The surface our nanobody covers is largely helical, a stretch of hydrophobic side chains with charged residues at its rim and a loop alongside. It belongs to a co-chaperone DjlA N-terminal domain-containing protein from Pseudomonadota.

Here is the target, possibly one domain of that protein: MTNFFQDLLDDYHSQIDRHNNRPFMEAAMAACSLVAIADGEVSLSERIRVDQILETLDELKVFDPHEAVDIFNEFNQAILKAPKQGREKAIEALRAVSNNQESASLLIRICVAISEAEGGKSLVDQIEIVMLCSLLGVKPEHCGLYVDDDPTDILAQGEKQDTPPES

And here is the starting nanobody: QVQLQESGGGLVQAGGSLRLSCAASGSIPSDALMGWYRQAPGKQREFVAISAQWVKLRAGSVKGRFTISRDNAKNTVYLQMNSLEPEDTAVYYCNVRSLSDEYWGQGTQVTVSA

In silico complex, binder last:
């Protein structure tokens, strides 16, 4: 008896959460795609990291993981088929976080986690993440990125690498 | 679209300096990064430096010797190269990129003699 009414309330709240979080989920899958496919293919480690993120973040756990992965793969295929047009579709999906600094920062941290899937950030992934930060108005150091250093040397996270280049 | 014109390359002795310039014309995306890559004979093109609004990245091999700067009013990026070494000999390419677009210059030769 009590379980029946609680199940109805839980279902109602889950439907509201999916509605409220769907634009963020689509933005997150687009951003993951931009970073993961940046060198031309998605590695197994990057795909596993997407699955882990979908299982652990509250904003994403309300979705069927297969649905979110399908969206991720749709962005990947769009970019592979027509890189400029596919990237523009992914960028359009990012509008969902354009007016919320908390959501934009979370999205960037997700991208950093993807870029670290193989034990460190690649140059290509770091440059992609810097472009995402610029687009979304998020300072890279607020998301634990190395700034003003060689991206290919980053094995240690760059919390202390906020030194501007000399003129 | 976007056209890039590099200048400032040439021959210099080791320990010397050069300043590269790259002027961009056309419709430059507001989120575009401007930067430099280089390619030595028989090697792959490699990253040198990029400049964003408040972030600059440089390859470790050039840190402390090369400085990137940008004049947004002129859509021009500069690479100041000091303490040049023979290993810096390469064709230097200007690069402008955004999340959806990427543009390359024709390149300018830098040759550093011993």
């Amino acid at each position: 008896m009590t379980n029946f009414f609680q199940d109805l309330l839980d279902d109602y709240h889950s439907q509201i959460d999916r509605h409220n979080n769907r634009p963020f989920m689509e933005a997150a899958m687009a951003a993951c795609s931009l970073v993961a496919i940046a060198d031309g293919e998605v590695s197994l480690s990057e795909r596993i990291r997407v699955d882990q993120i979908l299982e652990t973040l509250d904003e994403l756990k309300v979705f069927d993981p297969h649905e979110a992965v399908d969206i991720f793969n749709e962005f990947n295929q769009a970019i592979l088929k027509a890189p400029k047009q596919g990237r523009e579709k992914a960028i359009e999906a990012l509008r969902a976080v354009s007016n919320n600094q908390e959501s934009a920062s979370l999205l960037i941290r997700i991208c950093v986690a993807i870029s670290e899937a193989e034990g460190g950030k690649s140059l290509v992934d770091q440059i992609e993440i810097v472009m995402l930060c610029s687009l979304l108005g998020v300072k890279p150091e607020h998301c634990g990125l190395y700034v003003d250093d060689d991206p290919t040397d980053i094995l240690a996270q760059g919390e202390k690498q906020d030194t501007p280049p000399e003129s | 679209q976007v056209q890039l014109q590099e200048s400032g390359g040439g021959l210099v002795q080791a320990g010397g300096s050069l300043r590269l310039s790259c002027a961009a014309s056309g419709s430059i995306p507001s989120d575009a990064l401007m930067g430099w890559y280089r390619q030595a004979p028989g090697k792959q093109r490699e990253f040198v430096a990029i400049s964003a609004q408040w972030v600059k990245l440089r390859a470790g091999s050039v840190k402390g010797r090369f400085t990137i700067s940008r004049d947004n009013a002129k859509n021009t990026v500069y690479l100041q190269m000091n303490s040049l070494e023979p290993e810096d000999t390469a064709v230097y390419y200007c690069n402008v990129r955004s999340l959806s677009d990427e543009y390359w210059g024709q390149g300018t030769q830098v040759t550093v003699s011993a």

Every structure and binding effect you will meet is a model's prediction, with no experiment behind it. Numbering runs sequentially along each chain, without an antibody scheme. Substitutions are always in the binder, and each mutant is compared with the best design so far, the parent sequence.

We begin in CDR2 with p.Val55Ala, where valine rests against target Pro140 and Val147. Computed binding goes up, and we keep the substitution. The binder shifts, and alanine only grazes target Pro140, Thr152 and Ile154. Perhaps a smaller side chain lets the loop settle more comfortably.

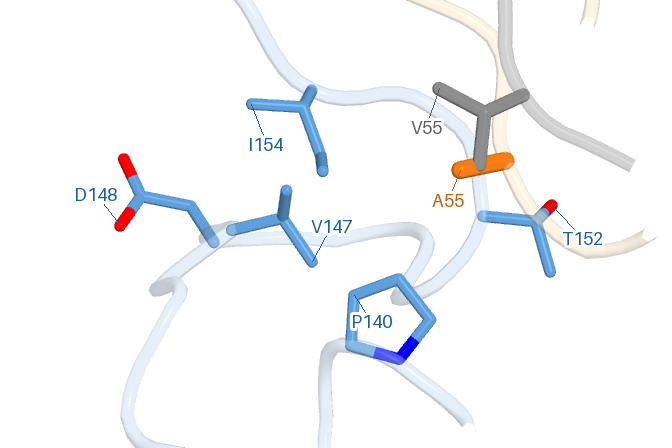
Here is p.Val55Ala, with the old side chain gray, the new one orange, and target residues including Pro140 and Val147 blue. Here and below, any dashes link polar atoms that lie close in one sampled model; the discussion ignores those that don't recur across predictions.

Nearby, p.Gln53Ile replaces a glutamine that just brushes target Ser134. This mutant underperforms in silico, so glutamine stays. Isoleucine finds no steady partner, the pose moves, and binder Leu99 loses target Glu128. The cost may lie in that rearrangement.

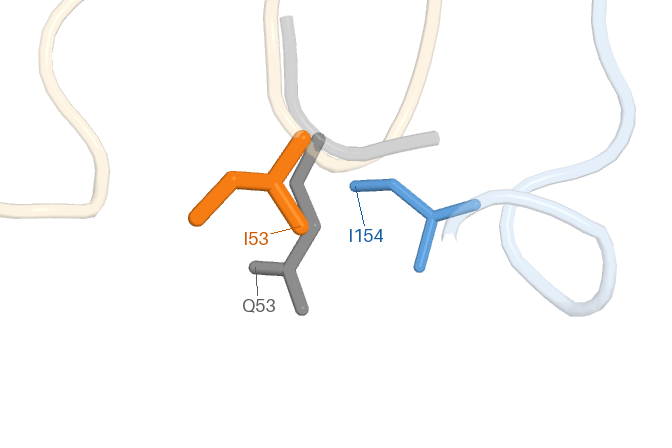
Target Ile154 appears with p.Gln53Ile, the old binder laid onto the new pose.

In CDR1, p.Leu33Gly removes a side chain lying against target Val130 and Met131. The mutant is far more likely to bind, by the model, and becomes the parent sequence. Glycine hardly reaches Met131, but binder Arg97 gains a salt bridge to target Glu128, while also nearing the like-charged target Arg87. Binder Leu57 takes over from Ile50 against target Ile127. Removing bulk plausibly lets the other loops seat better.

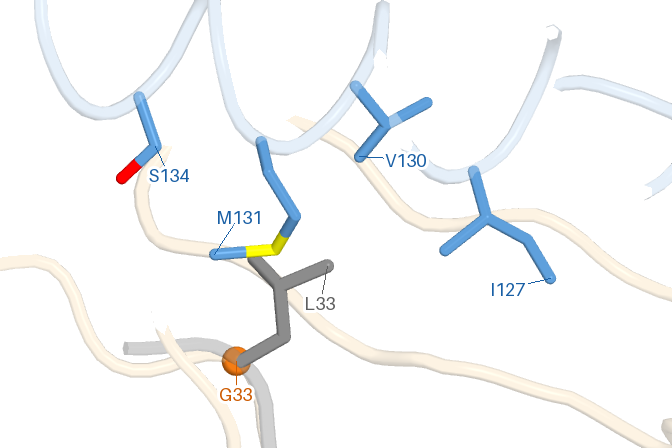
We see p.Leu33Gly beside target Val130 and Met131.

At the same position, p.Gly33Ile replaces that glycine and its faint touch on target Met131. Computed binding goes down, and we retain glycine. Isoleucine does press on Met131, but the pose shifts and binder Arg97 leaves target Ile127. Bulk here seems to cost more elsewhere than it earns locally.

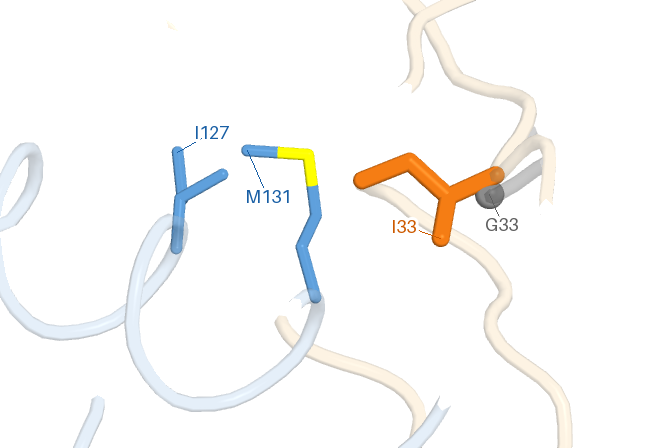
This is p.Gly33Ile with target Ile127 and Met131.

Now to CDR3 and p.Arg97Thr. Arginine lies along target Ile127 and Met131 and pairs with Glu128, close to Arg87. The mutant is less likely to bind, by the model, and is set aside. Threonine merely skims Ile127 and Met131, and the salt bridge is gone. Arginine's reach and charge probably outweigh any repulsion from target Arg87.

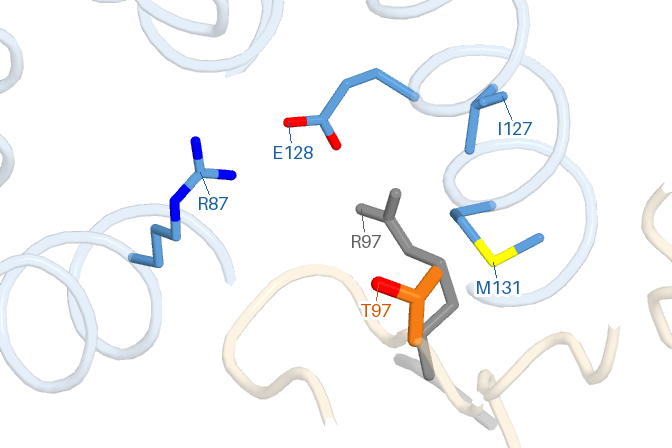
Target Arg87, Ile127, Glu128 and Met131 surround p.Arg97Thr.

Next door, p.Ser98Thr changes a serine in glancing contact with target Met131. It outperforms the parent sequence in silico and is carried forward. Threonine touches Met131 just as lightly, so the contacts do not explain the gain.

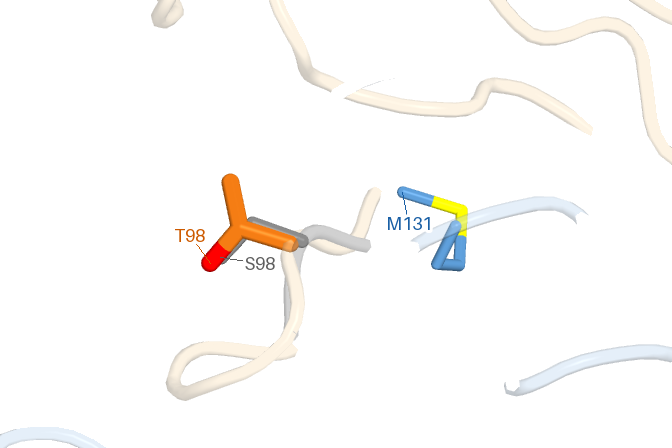
Here p.Ser98Thr is shown with target Met131.

Back in CDR2, p.Leu57Asn replaces a leucine nestled among target Gln126, Ile127, Val130, Ile154 and Ala156. Computed binding falls sharply, and leucine stays. The model cannot place this mutant reliably. A polar amide is presumably a poor match for such a greasy patch.

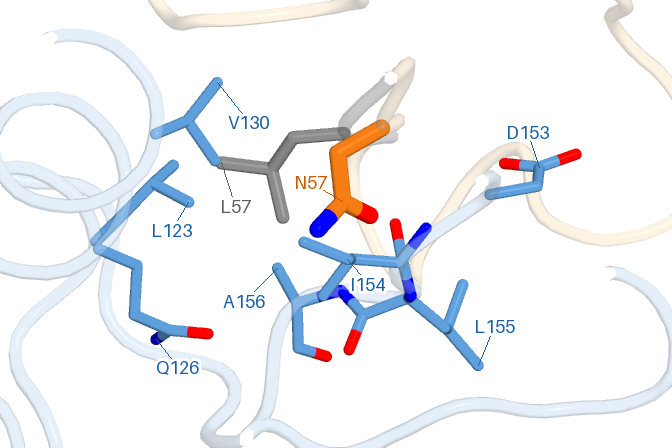
The p.Leu57Asn mutant is laid onto the earlier pose, near target Gln126, Val130 and Ile154.

What about p.Leu57Phe, which offers that same patch an aromatic ring? It underperforms in silico by a wide margin and is dropped. In a shifted pose, phenylalanine meets target Leu123, Gln126, Ile127 and Val130 but loses Ile154 and Ala156, and binder Asp31 loses its backbone hydrogen bond to target Ser134. Shape appears to matter here as well as hydrophobicity.

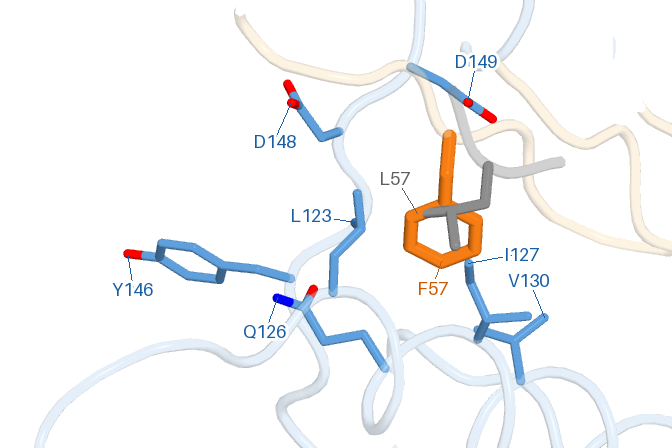
We see p.Leu57Phe with target Leu123, Gln126, Ile127 and Val130.

With p.Leu99Met we change a CDR3 leucine that sits among target Ile91, Met131, Leu132 and Leu135, its backbone hydrogen-bonded to target Arg87. Computed binding declines, so we keep leucine. Methionine preserves those contacts and adds target Leu34, but binder Leu57 loses target Val130, and binder Asp31 loses its bond to target Ser134. The longer, more flexible chain may unsettle the rest of the interface.

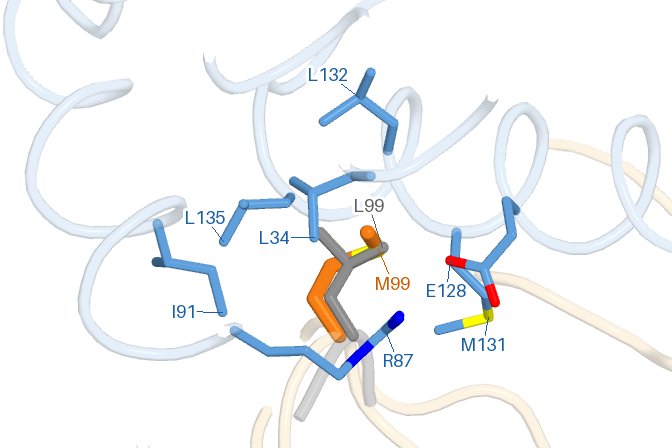
Target Leu34, Ile91, Met131, Leu132 and Leu135 frame p.Leu99Met.

The next mutant combines p.Gln53Leu, p.Ala55Ser, p.Leu57Tyr and p.Arg97Tyr. In the parent sequence, Gln53 makes a backbone hydrogen bond to target Ser134, Ala55 touches target Pro140, Leu57 fills its patch and Arg97 pairs with target Glu128. By the model, binding becomes far less likely, and we keep none of them. No dependable pose emerges. Positions 57 and 97 are suspects from their single mutants, but we cannot apportion blame.

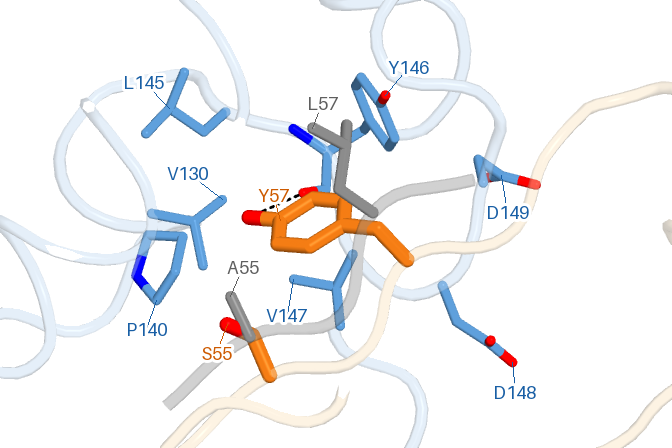
Here are p.Leu57Tyr and p.Ala55Ser with target Val130, Pro140 and Val147.

Another set joins p.Ile50Arg, p.Lys56Tyr, p.Leu57Tyr and p.Glu102His. Beside Leu57 and its patch, binder Lys56 pairs backbone to backbone with target Thr152 and Ile154. Binder Ile50 grazes target Val130 and Met131, and Glu102 grazes target Pro165 and Ser167. Computed binding drops steeply, and the parent sequence stands. Again the placement is uncertain. Tyrosine at 57 may be too bulky, though it is never tested alone.

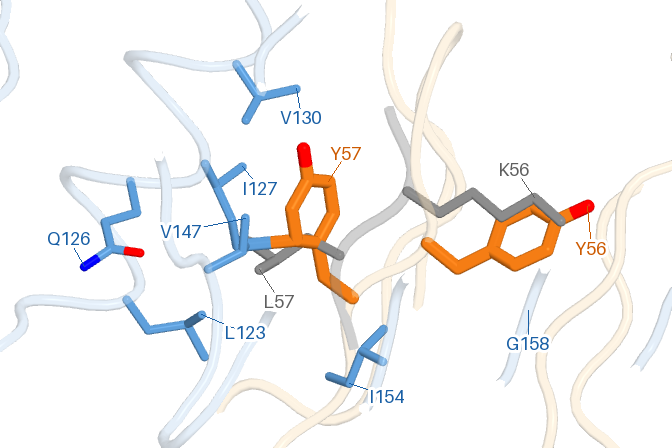
Target Gln126, Ile127, Val130 and Ile154 accompany p.Leu57Tyr and p.Lys56Tyr.

Now take p.Asp31Pro, p.Arg97Trp, p.Leu99Phe and p.Asp101Glu together. Binder Asp31 contacts target Ser134 and Leu135, Leu99 occupies its hydrophobic pocket, and Arg97 and Asp101 form salt bridges with target Glu128 and Lys84, respectively. This mutant greatly underperforms in silico and is discarded. Without a trustworthy pose, we can only suggest that large rings crowd CDR3 or that proline distorts CDR1.

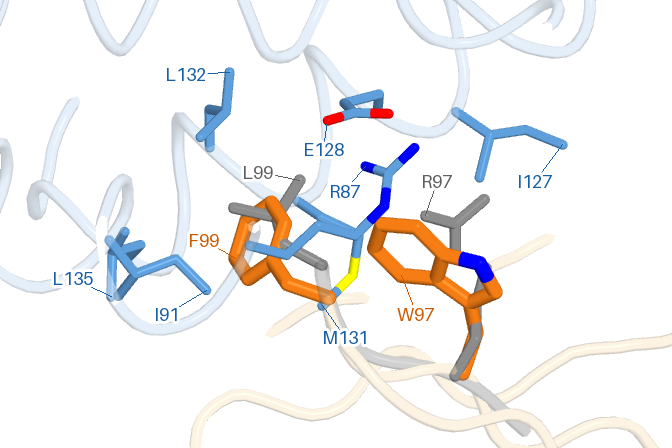
We see p.Leu99Phe and p.Arg97Trp near target Ile91, Glu128 and Met131.

Consider p.Lys56Pro, p.Leu57Ile, p.Arg58Tyr and p.Ser100Val. Flanking Leu57 in its patch, binder Lys56 and Arg58 bond to the target backbone around Ile154, and Arg58 pairs with target Asp153. Binder Ser100 skims the target helix around Arg87. Computed binding goes down, and the set is left behind. Proline has no stable contact and tyrosine only brushes target Leu123, while isoleucine retains target Gln126, Ile127 and Val130, and valine meets target Arg87 and Glu88. Losing the backbone pairing may contribute, and proline has no amide hydrogen to donate.

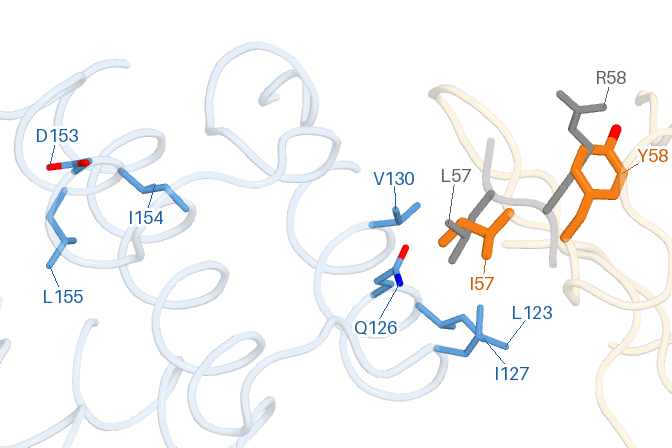
These are p.Leu57Ile and p.Arg58Tyr with target Leu123, Ile127 and Asp153.

With p.Leu99Asp, a charge replaces the leucine lodged among target Ile91, Met131, Leu132 and Leu135. The mutant is much less likely to bind, by the model, and leucine remains. The pose shifts, and aspartate keeps only Ile91 from that pocket while forming a salt bridge with target Arg95. That pairing probably cannot repay the lost hydrophobic burial.

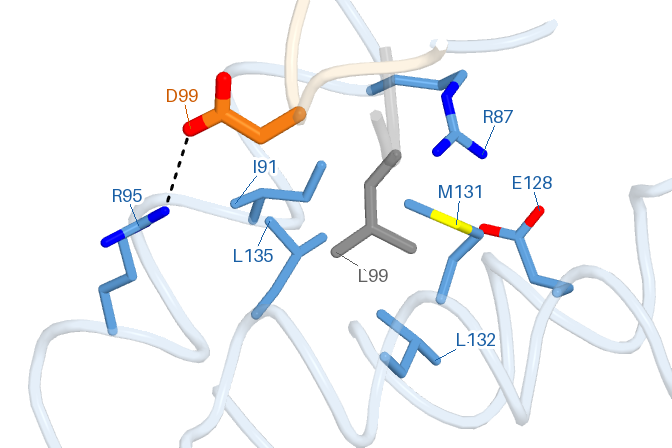
Here p.Leu99Asp appears with target Ile91, Arg95 and Leu135.

Next come p.Pro29Ser, p.Gln53Ile, p.Trp54Tyr and p.Arg58Tyr. Binder Pro29 has no steady partner, Gln53 bonds to target Ser134, and Trp54 lies on target Ser134 and Gly137 through Lys139. Binder Arg58 holds target Asp153 and the nearby backbone. The mutant outperforms in silico and becomes the parent sequence.

In a shifted pose, Ser29 still lacks a partner, while Ile53 keeps the backbone bond and also leans on target Ser134. Tyr54 adds target Cys133 and Leu155, and Tyr58 hydrogen-bonds to target Asp148 and Asp149. Notice that p.Gln53Ile underperformed alone in an earlier background. Its effect may depend on context, or its companions may compensate, and no single substitution can take the credit.

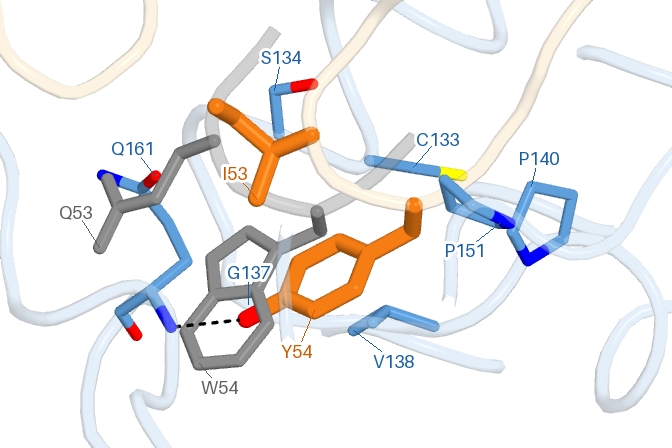
Target Cys133, Ser134, Gly137 and Val138 are drawn with p.Trp54Tyr and p.Gln53Ile.

On this background we meet p.Ser29Thr, p.Asp31Met, p.Gly33Ser and p.Leu99Val. Binder Ser29 is unengaged, Asp31 rests on target Ser134 and Leu135, Gly33 grazes target Met131, and Leu99 fills its pocket. Computed binding goes far down, so nothing is retained. Thr29 remains unengaged, Met31 keeps only target Leu135, and Ser33 presses on target Met131. Val99 holds just target Ile91 and Leu135, without the bond to Arg87. Added bulk in CDR1 may keep CDR3 from seating.

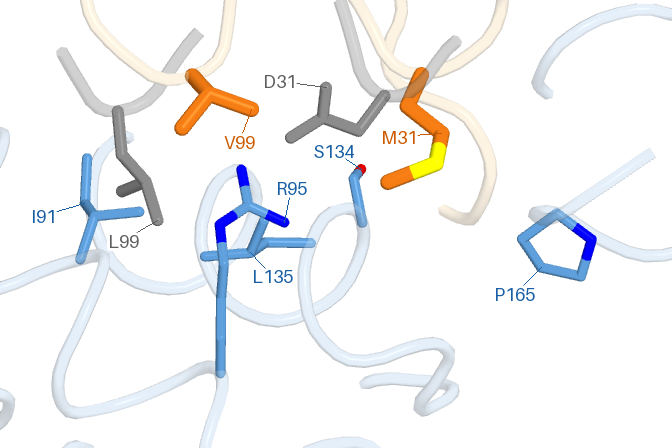
We see p.Leu99Val and p.Asp31Met near target Ile91, Ser134 and Leu135, the old binder laid onto the new pose.

What does p.Leu99Val do alone, in that pocket between target Ile91 and Leu135? Computed binding is essentially unchanged, and the parent sequence stays. Although the pose shifts, valine keeps leucine's partners and the backbone bond, and adds target Leu34. The preceding loss therefore probably arises from the CDR1 substitutions, or from their combination with valine.

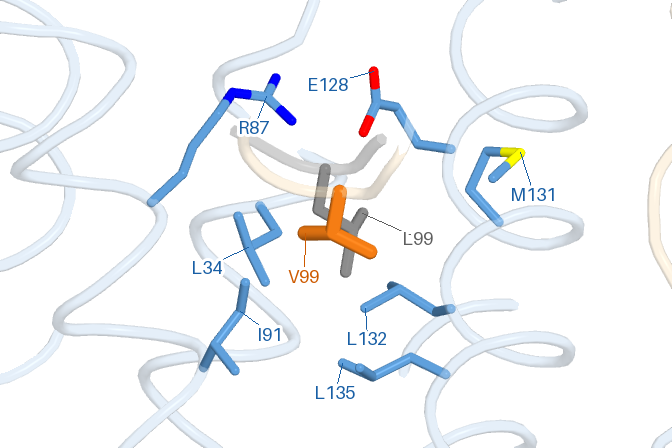
This is p.Leu99Val among target Leu34, Ile91, Met131, Leu132 and Leu135.

The best design overall carries p.Pro29Ser, p.Leu33Gly, p.Gln53Ile, p.Trp54Tyr, p.Val55Ala, p.Arg58Tyr and p.Ser98Thr. It far outperforms the starting nanobody in silico, and its interface is predicted with confidence.

Here is its sequence: QVQLQESGGGLVQAGGSLRLSCAASGSISSDAGMGWYRQAPGKQREFVAISAIYAKLYAGSVKGRFTISRDNAKNTVYLQMNSLEPEDTAVYYCNVRTLSDEYWGQGTQVTVSA

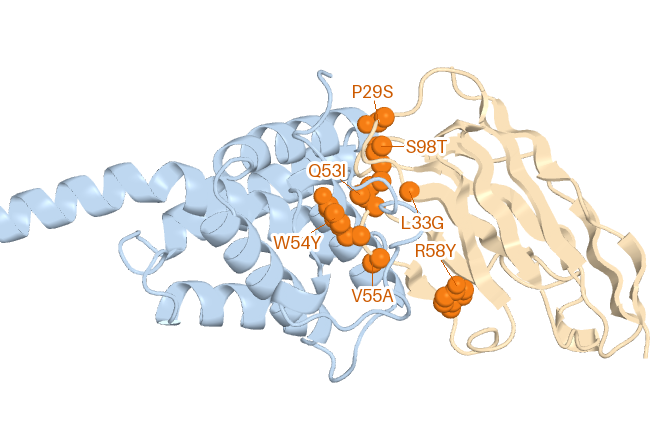
The whole complex shows the target in pale blue and the binder in pale orange, with side chains that differ from the start as orange spheres.

So what does this target want? The predictions favor aliphatic anchors: leucine at binder position 57 against target Ile127 and Val130, and leucine or valine at 99 among target Ile91, Met131, Leu132 and Leu135. They favor arginine at 97, reaching target Glu128, and little bulk at 33 and 55, where glycine and alanine do best. Threonine at 98 helps for reasons unseen.

In the favored model, binder Phe47 also covers target Leu123 and Ile127, binder Asp101 pairs with target Lys84, and Tyr54 and Tyr58 engage the target's loops, though none of these is tested alone. The predictions argue against an amide or a ring at 57, aspartate or methionine at 99, a short neutral side chain at 97, and bulk at 33.